Side-chain preferences of an antibody Fv against a phytoplasma DUF4065 protein

A surface that mixes aromatic rings with charged groups makes two demands of a binder. The rings offer nonpolar area to bury, while the charges need either a suitable partner or continued access to water. The DUF4065 domain-containing protein of Candidatus Phytoplasma pruni presents such a site, spread over helices and loops. Here an antibody Fv is varied against it, each trial being made on the best design so far, the current lead. Every structure, and every gain, loss or lack of change, is an estimate from computation, not a measurement.

Target sequence: MSHHQNNSPYEQCVLDHLSQHDPGLIQSTFYLLKTAQEQNILDITNLKLQKLVYYSHIHHLVKTKQKEAIINSSIEAWPYGPVIPKLYFLFIGYQTQPIRIDFSQINFQIDVKPSLQTSIKYILKKYGSWSSVQLTDKSHTEDPWINAWRLNQRFEERIIPQNNIYEYYRQNKL

Starting Fv: VH: QVQLVQSGPEVKKPGTSMKISCKASGFTFKLDAIQWVRQARGQRLEWIGWIIVKNGVTNYAQKFQERVTITRDMSTSTAYMELSSLRSEDTAVYYCAAFRLRYMGDFYWGQGTLVTVSS VL: DIQMTQSPSSLSASVGDRVTITCRASQSIYKALNWYQQKPGRAPKLLIYAADRLESGVPSRFSGSGSGTDFTLTISSLQPEDFATYYCQQLIYFTSTFGQGTKLEIK

The predicted pose of the binder on its target:
Amino acid sequence: MSHHQNNSPYEQCVLDHLSQHDPGLIQSTFYLLKTAQEQNILDITNLKLQKLVYYSHIHHLVKTKQKEAIINSSIEAWPYGPVIPKLYFLFIGYQTQPIRIDFSQINFQIDVKPSLQTSIKYILKKYGSWSSVQLTDKSHTEDPWINAWRLNQRFEERIIPQNNIYEYYRQNKL
Amino acid sequence: QVQLVQSGPEVKKPGTSMKISCKASGFTFKLDAIQWVRQARGQRLEWIGWIIVKNGVTNYAQKFQERVTITRDMSTSTAYMELSSLRSEDTAVYYCAAFRLRYMGDFYWGQGTLVTVSS
Amino acid sequence: DIQMTQSPSSLSASVGDRVTITCRASQSIYKALNWYQQKPGRAPKLLIYAADRLESGVPSRFSGSGSGTDFTLTISSLQPEDFATYYCQQLIYFTSTFGQGTKLEIK
């Protein structure tokens, strides 16, 4: 069942905007999805994607000692764990279904530096078989999400600061 | 604060359509979605569907998939729900509610619109 | 669709009692669950969001707990104004469903 097409005019506009303003996020996301498909990891839903991209970013951030940030977009604490809202809304049309990308239809090259490729492959090997429930439960036990979730401002984004991510995961390595 | 004001009550004949409006005090960038819910007399709350405010993407409960259309007009800060092929069992109070997907909270409800379907 | 089952469907209790209402999801919804209070002829009122967070202006006798599939709404000391029907609502994956409701009556 093809429930949703990834090429709607709105989705393309969002993709173009993100490619311009956060190319690291888009490049890492599409590399991750392509690599997962090549490895027969076929259950990557929007929520699972959020966790895998989040942990890939973390692994790379720790490995490069914050010298090579790959995500400029805000990361927020949601009830279902860390989420990159702009990425979440890009794939909202898939709802609960696995993301299916026809890579022959992508209008940009996927070009990811080797250090980031290494981090994405590591995360896919270690966590690619985990369910979105397991990944979310893991993230709920980690300080970056916990501390952002405790923010008591009803109408404010619960932003997970990049430095809090680095400081926690350099001591609690993936 | 978001305030939601719905259009007034309607009386409709079976087989016709109805369309309810839900005007927000501006669609703020902190709102993610508008949902539509109904409740027949003495019955439980029944979810109809959602619309994502920024992109217009909808999702409908399977029961309503063939008969419901949810839209929004960003220029007037108004969401709409249209239900076609009305039946007597569609008689209910229809609510819109605004929320933020981010927190699954911050719900603001419209006052409700009674729609009566009778011959 | 994710099914939400509330228990009990109705409940009689006295002022001052501790009341517990449960809600079970057919699959994990993490913490994406709201609790509502509804009085006859009125729109639902949000009590608890994200499973365990109290909505502003809601008395502290209301609390929520749970994660995954099993959730609880607790009223620690029932008051006369708590006489209402209570609903849970799941809100995950851009989908939603309500529980069938729990009618709370005062003895």

Antibody residues are marked HC (heavy chain) or LC (light chain) and numbered sequentially along each chain. Unmarked residues belong to the target. In the starting model, CDR-H3 reaches Glu76, Trp78, Pro79, Tyr80, Phe89 and the loop from Arg154 to Arg158. CDR-H2 meets Tyr10 and Gln95, while the light chain covers Tyr80, Ile92, Val133 and Trp149, among others.

Trial 1 is HC Asn59→Leu + LC Tyr49→Lys. The CDR-H2 asparagine hydrogen-bonds to Gln95, and the framework tyrosine grazes Arg158. The variant is a poorer predicted binder than the starting design, with no reliable placement on the target. Leucine cannot make the amide's hydrogen bond, and lysine would bring a positive charge near an arginine, so either could be responsible.

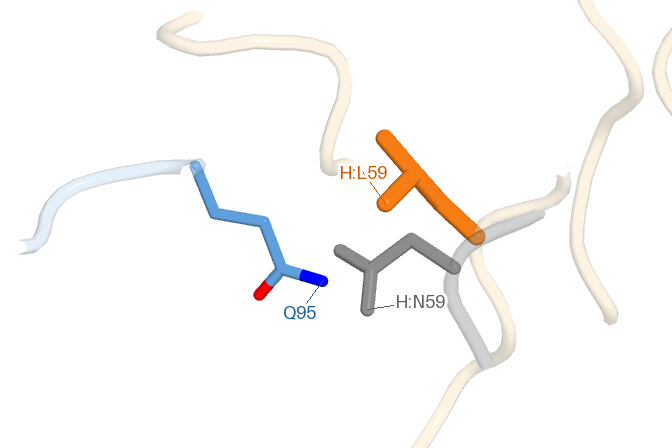
HC Asn59→Leu beside Gln95, with the old side chain gray, the new one orange and target residues blue, as in all the close-ups. Here and below, any dashes link polar atoms that lie close in one sampled model; the description keeps to bonds found in a majority of the models.

Trial 2 combines HC Arg102→Phe + LC Ile92→Ser. The arginine, in CDR-H3, forms a salt bridge with Glu76 and lies against Trp78, and the CDR-L3 isoleucine rests on Tyr80. A much poorer predicted binder results, and its position is uncertain. Phenylalanine would leave Glu76 without its counter-charge, while serine offers little nonpolar surface to Tyr80.

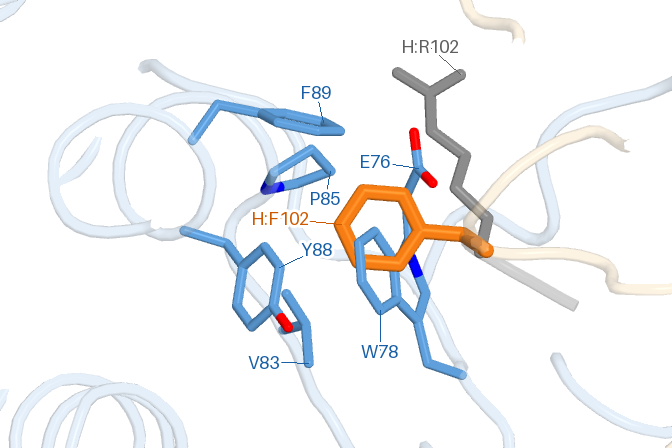
HC Arg102→Phe near Glu76, Trp78 and Pro85, with the variant laid onto the earlier pose.

In trial 3, HC Lys54→Gly + LC Lys31→Tyr replaces two lysines that only brush the target, at Tyr10 and Pro79 respectively. This design is a better predicted binder and becomes the current lead. The glycine remains marginal, but the CDR-L1 tyrosine contacts Pro79, His140, Trp145 and Trp149. Nearby, LC Tyr30 gains His140 and CDR-H2 gains Gly93 and a backbone hydrogen bond to Gln95, while CDR-H3 loses two hydrogen bonds and its contact with Tyr80. A ring settling among other rings is the likeliest explanation, although the two substitutions are not tested separately.

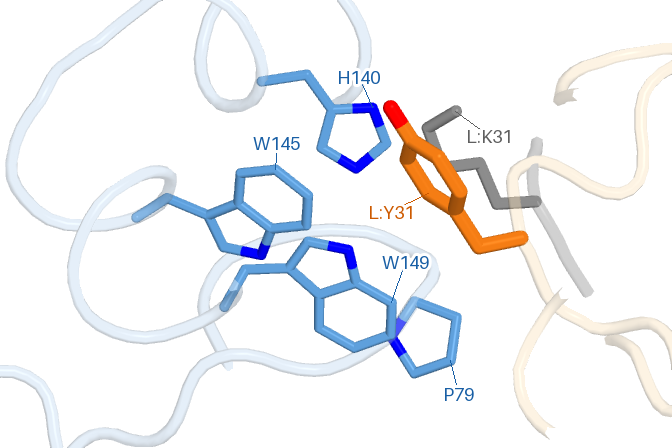
LC Lys31→Tyr among Pro79, His140, Trp145 and Trp149.

Trial 4 alters CDR-L2 with LC Arg53→Phe + LC Glu55→Gln. The arginine lies against Trp149 and hydrogen-bonds to its backbone, close to the like-charged Arg158. The glutamate, paired with Arg154 at the start, has no steady contact in the current lead. The pair gives a much poorer predicted binder that cannot be placed with confidence. Phenylalanine removes the like charge but also the hydrogen-bond donor, which may matter more.

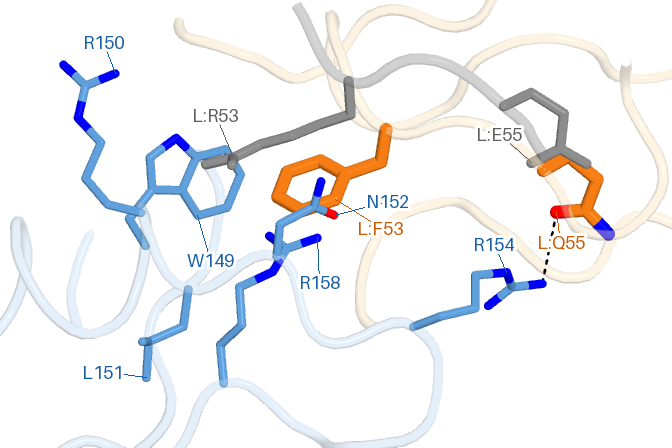
LC Arg53→Phe + LC Glu55→Gln near Trp149, Arg154 and Arg158.

Trial 5 introduces HC Asp32→Tyr + HC Tyr103→Arg. The CDR-H1 aspartate just reaches Phe89, whereas the CDR-H3 tyrosine rests on Phe155 and hydrogen-bonds to the backbone of Phe155, Glu156 and Glu157. The outcome is a poorer predicted binder. HC Tyr32 finds no steady partner. HC Arg103 forms a salt bridge with Glu157 and keeps the bond to Glu156, but gives up Phe155 and the other two backbone bonds. The new ion pair may not repay those losses.

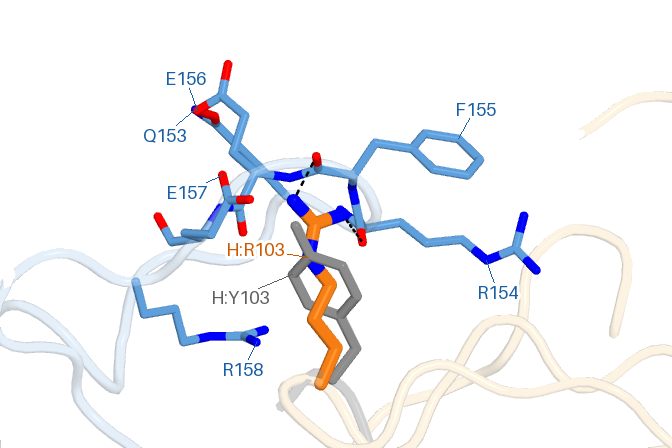
HC Tyr103→Arg beside Phe155, Glu156 and Glu157.

Trial 6 tests HC Ile52→Leu + HC Arg102→Ser. In the current lead the CDR-H2 isoleucine contacts Ile92, and the arginine bridges both Glu76 and Glu157 while touching Trp78. With these substitutions the Fv is a much poorer predicted binder, lacking a well-defined pose. Serine has neither the reach nor the charge to join two glutamates, though the altered branching of leucine could also contribute.

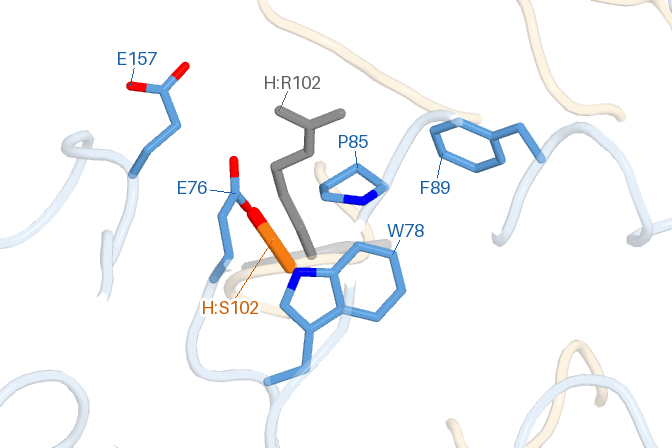
HC Arg102→Ser near Glu76, Trp78 and Glu157.

Trial 7 is HC Asn55→Gln + LC Arg53→Tyr. The CDR-H2 asparagine sits against Tyr10, and the arginine holds Trp149 by side chain and backbone. This variant, too, is a much poorer predicted binder, and no dependable complex emerges. The extra methylene of glutamine might fit badly beside Tyr10, or the rigid tyrosine might disturb CDR-L2.

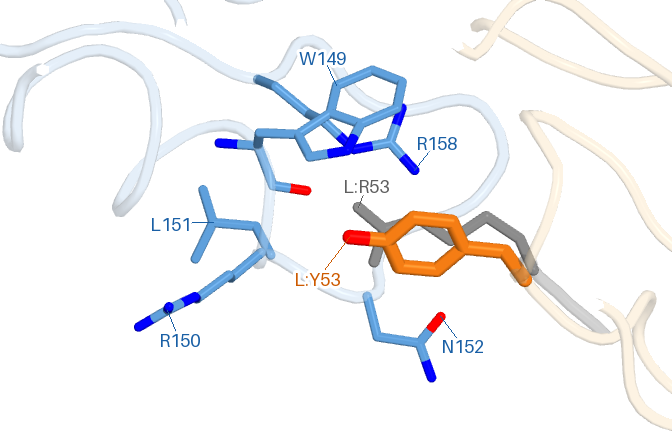
LC Arg53→Tyr near Trp149 and Arg158, with the variant laid onto the earlier pose.

Trial 8 pairs HC Ile52→Leu + LC Arg53→Thr, changing residues that touch Ile92 and Trp149 respectively. The result is a much poorer predicted binder with an unresolved binding mode. Threonine is probably too short to both cover Trp149 and reach its backbone. The leucine, however, is shared with trial 6 and remains a possible cause in both.

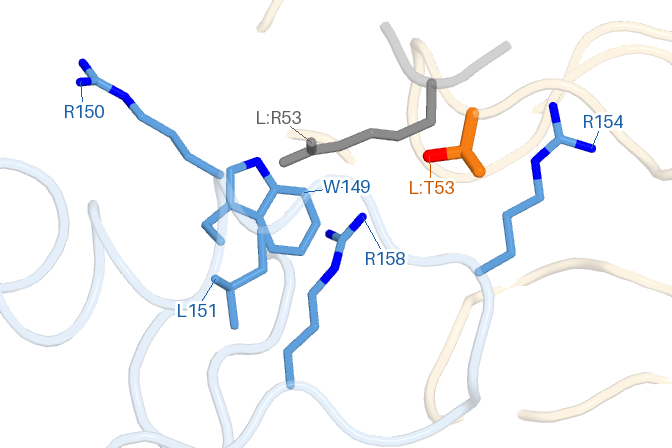
LC Arg53→Thr near Trp149 and Arg158.

In trial 9, HC Arg102→Asn + LC Ile92→Met replaces the partner of Glu76, Glu157 and Trp78 together with a partner of Tyr80. Again the design is a much poorer predicted binder whose contacts cannot be trusted. Methionine preserves nonpolar character, whereas asparagine is short and neutral. Three different replacements of HC Arg102 now coincide with large losses, which suggests that its charge and length matter, although each comes with a second substitution.

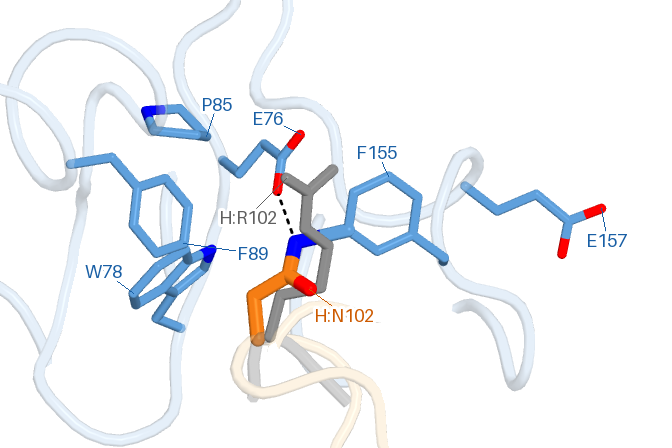
HC Arg102→Asn near Glu76, Trp78 and Glu157.

Trial 10 applies HC Gly54→Lys + LC Arg53→Tyr, restoring the original lysine where glycine skims Tyr10 and exchanging the arginine at Trp149. It yields a poorer predicted binder. The lysine makes no steady contact, and HC Val57 loses Gly93. LC Tyr53 lies on Trp149 and hydrogen-bonds to both its backbone and its side chain. Tyrosine can therefore be accommodated, which points toward HC Gln55 as a cause of the larger loss in trial 7. The contacts do not clearly explain the present decline.

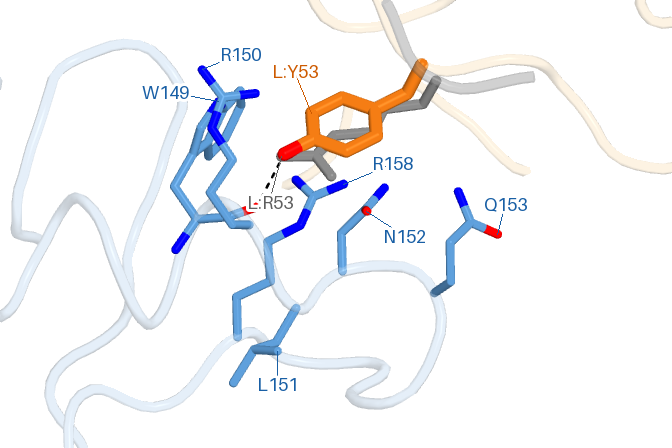
LC Arg53→Tyr beside Trp149, Asn152 and Arg158.

Trial 11 brings together HC Asp32→Glu + LC Tyr93→Arg. The aspartate makes slight contact with Phe89, and the CDR-L3 tyrosine lies over Leu47 and Thr96. The variant proves a much poorer predicted binder and has no settled orientation. An arginine on this uncharged patch would plausibly lose water without gaining a counter-charge, but the longer glutamate cannot be excluded.

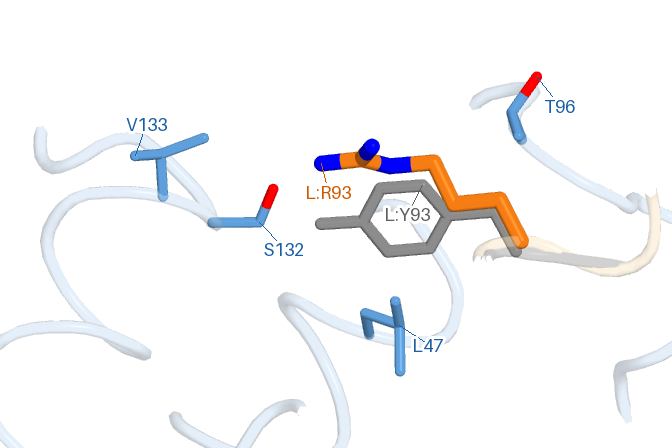
LC Tyr93→Arg near Leu47 and Thr96, with the variant laid onto the earlier pose.

Trial 12 is LC Tyr30→Phe + LC Arg53→His. The CDR-L1 tyrosine contacts Tyr80, Thr136 and His140, while the arginine binds Trp149 close to Arg158. Together they make a better predicted binder, which becomes the current lead. Phenylalanine keeps all three contacts and adds Val133. Histidine retains both the packing and the backbone bond at Trp149, and now hydrogen-bonds to Arg158. The pose shifts, so that HC Leu101 gains Trp78 and CDR-H2 loses contacts at Ile92, Gly93 and Gln95. A largely neutral imidazole probably turns a repulsion into an attraction, and the less polar ring may suit Val133, but their shares are unknown.

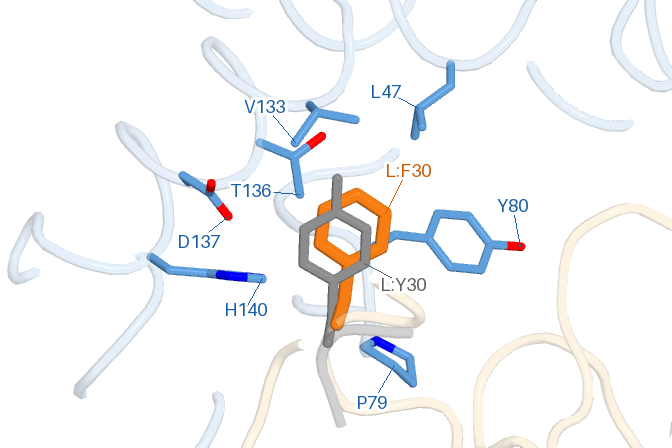
LC Tyr30→Phe among Tyr80, Val133, Thr136 and His140.

Trial 13 replaces two rings through HC Tyr103→Lys + LC Tyr31→Asn. The first rests on Phe155, and the second touches Pro79, His140, Trp145 and Trp149. Relative to the current lead, this is a much poorer predicted binder. In a shifted pose, the lysine contacts Glu156 instead of Phe155, and the asparagine retains only Trp149. The loss of aromatic packing at both places is the probable cause, in keeping with trials 3 and 5.

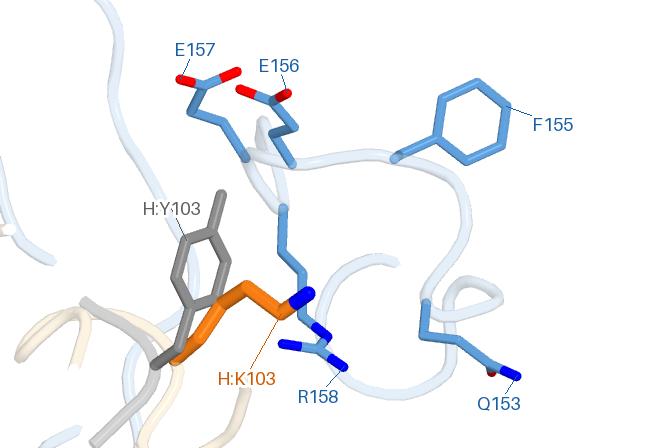
HC Tyr103→Lys beside Phe155, Glu156 and Glu157.

Trial 14 makes HC Asp32→Tyr + LC Asp52→Gly. The first aspartate now lies against Phe89, and the second, in CDR-L2, lightly touches Trp149. The design comes out as a poorer predicted binder. Neither new residue holds a steady contact, and the pose moves, regaining Ile92 and Leu47 but parting HC Leu101 from Trp78. As in trial 5, HC Tyr32 fails to engage Phe89, so its added bulk seems to bring no benefit.

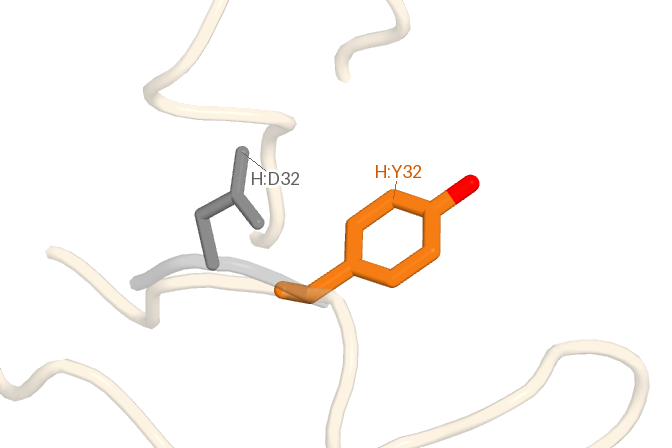
HC Asp32→Tyr, with the old binder laid onto the new pose and no target residue close enough to be drawn.

Trial 15 examines HC Asn59→Asp + LC Phe30→Val. The asparagine hydrogen-bonds to Gln95, and the phenylalanine spans Tyr80, Val133, Thr136 and His140. What follows is a much poorer predicted binder without a credible docked position. Valine is nonpolar but probably too small to span those four residues. Aspartate adds a charge and, like the leucine of trial 1, cannot donate a side-chain hydrogen bond.

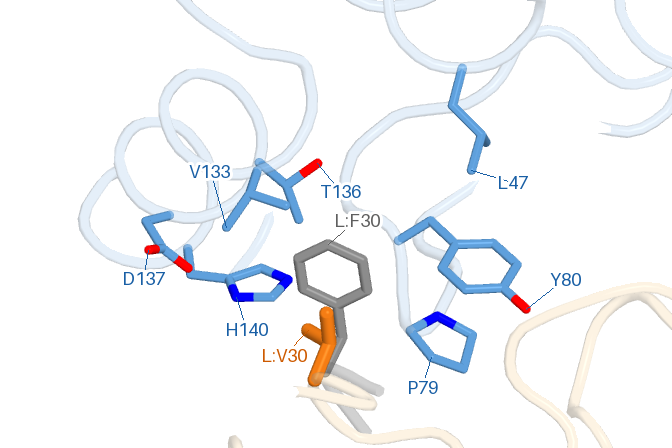
LC Phe30→Val near Tyr80, Val133, Thr136 and His140.

In trial 16, HC Tyr103→Gln + LC Ala50→Lys changes the ring on Phe155 and the CDR-L2 methyl group against Trp149. The variant is a poorer predicted binder. The pose shifts, and the glutamine bonds to the Glu156 backbone but leaves Phe155. The lysine reaches Pro79 as well as Trp149, yet places its charge near Arg158. This may recreate the kind of repulsion relieved in trial 12.

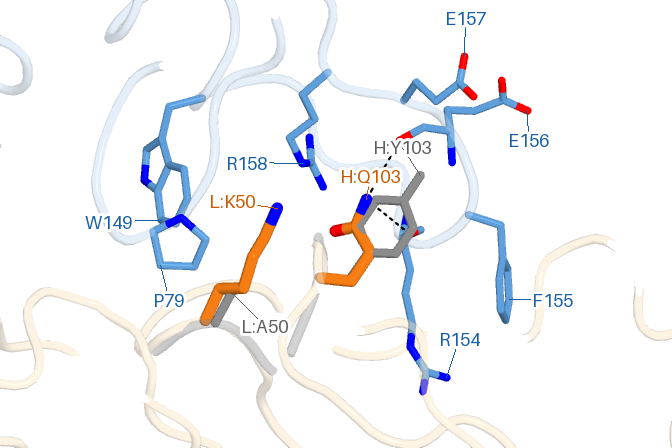
HC Tyr103→Gln + LC Ala50→Lys near Pro79, Trp149, Phe155, Glu156 and Arg158.

Trial 17 is HC Leu101→Ile + LC Tyr49→Val. The CDR-H3 leucine contacts Trp78 and Phe89, and the framework tyrosine skirts Arg154 and Arg158. The design is a better predicted binder and becomes the current lead. Isoleucine keeps only Phe89, and valine has no steady contact, so the substituted residues do not explain the gain directly. The pose shifts, however, bringing HC Ile52 onto Ile92, HC Val57 onto Gln95 and HC Arg102 into closer contact with Glu76. The benefit may come from this reseating.

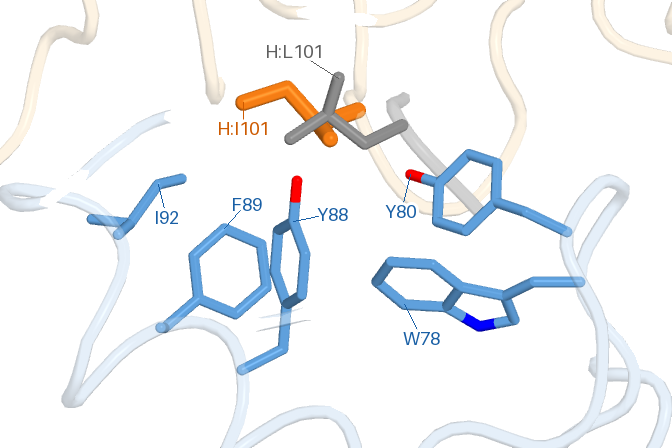
HC Leu101→Ile near Trp78, Phe89 and Ile92.

This design is the best of the series, a much better predicted binder than the starting Fv, and its interface is modelled with confidence. It carries HC Lys54→Gly + LC Lys31→Tyr from trial 3, LC Tyr30→Phe + LC Arg53→His from trial 12, and HC Leu101→Ile + LC Tyr49→Val from trial 17.

Final Fv: VH: QVQLVQSGPEVKKPGTSMKISCKASGFTFKLDAIQWVRQARGQRLEWIGWIIVGNGVTNYAQKFQERVTITRDMSTSTAYMELSSLRSEDTAVYYCAAFRIRYMGDFYWGQGTLVTVSS VL: DIQMTQSPSSLSASVGDRVTITCRASQSIFYALNWYQQKPGRAPKLLIVAADHLESGVPSRFSGSGSGTDFTLTISSLQPEDFATYYCQQLIYFTSTFGQGTKLEIK

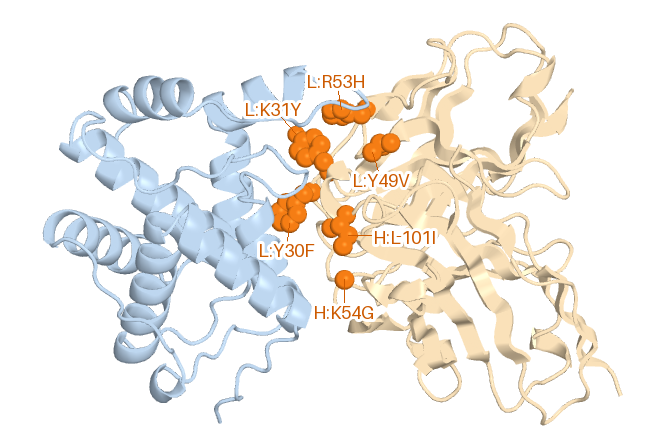
The whole final complex, with the target pale blue, the binder pale orange and the side chains that differ from the start as orange spheres.

Because all substitutions come in pairs, the preferences at single positions remain inferences. The predictions favor aromatic side chains in CDR-L1, with LC Phe30 across Tyr80, Val133, Thr136 and His140, and LC Tyr31 among Pro79, His140, Trp145 and Trp149. They favor a long cation, HC Arg102, bridging Glu76 and Glu157 beside Trp78, and the ring of HC Tyr103 along the loop from Phe155 to Glu157. At Trp149 and Arg158, the favored arrangement is a small LC Ala50 with LC His53, which can pack and hydrogen-bond without a full positive charge.

Around this core, the best model keeps nonpolar or aromatic contacts from HC Ile101 to Phe89, HC Met104 to Pro79, HC Ile52 and LC Phe94 to Ile92, LC Ile92 to Tyr80 and LC Tyr93 to Thr96. Short amides supply hydrogen bonds, from HC Asn55 to Glu11 and from HC Asn59 to Gln95. The predictions argue against neutralizing HC Arg102, shrinking the CDR-L1 rings, replacing HC Tyr103 with a flexible polar chain, enlarging HC Asp32, and adding positive charge near Arg158 or over Leu47 and Thr96.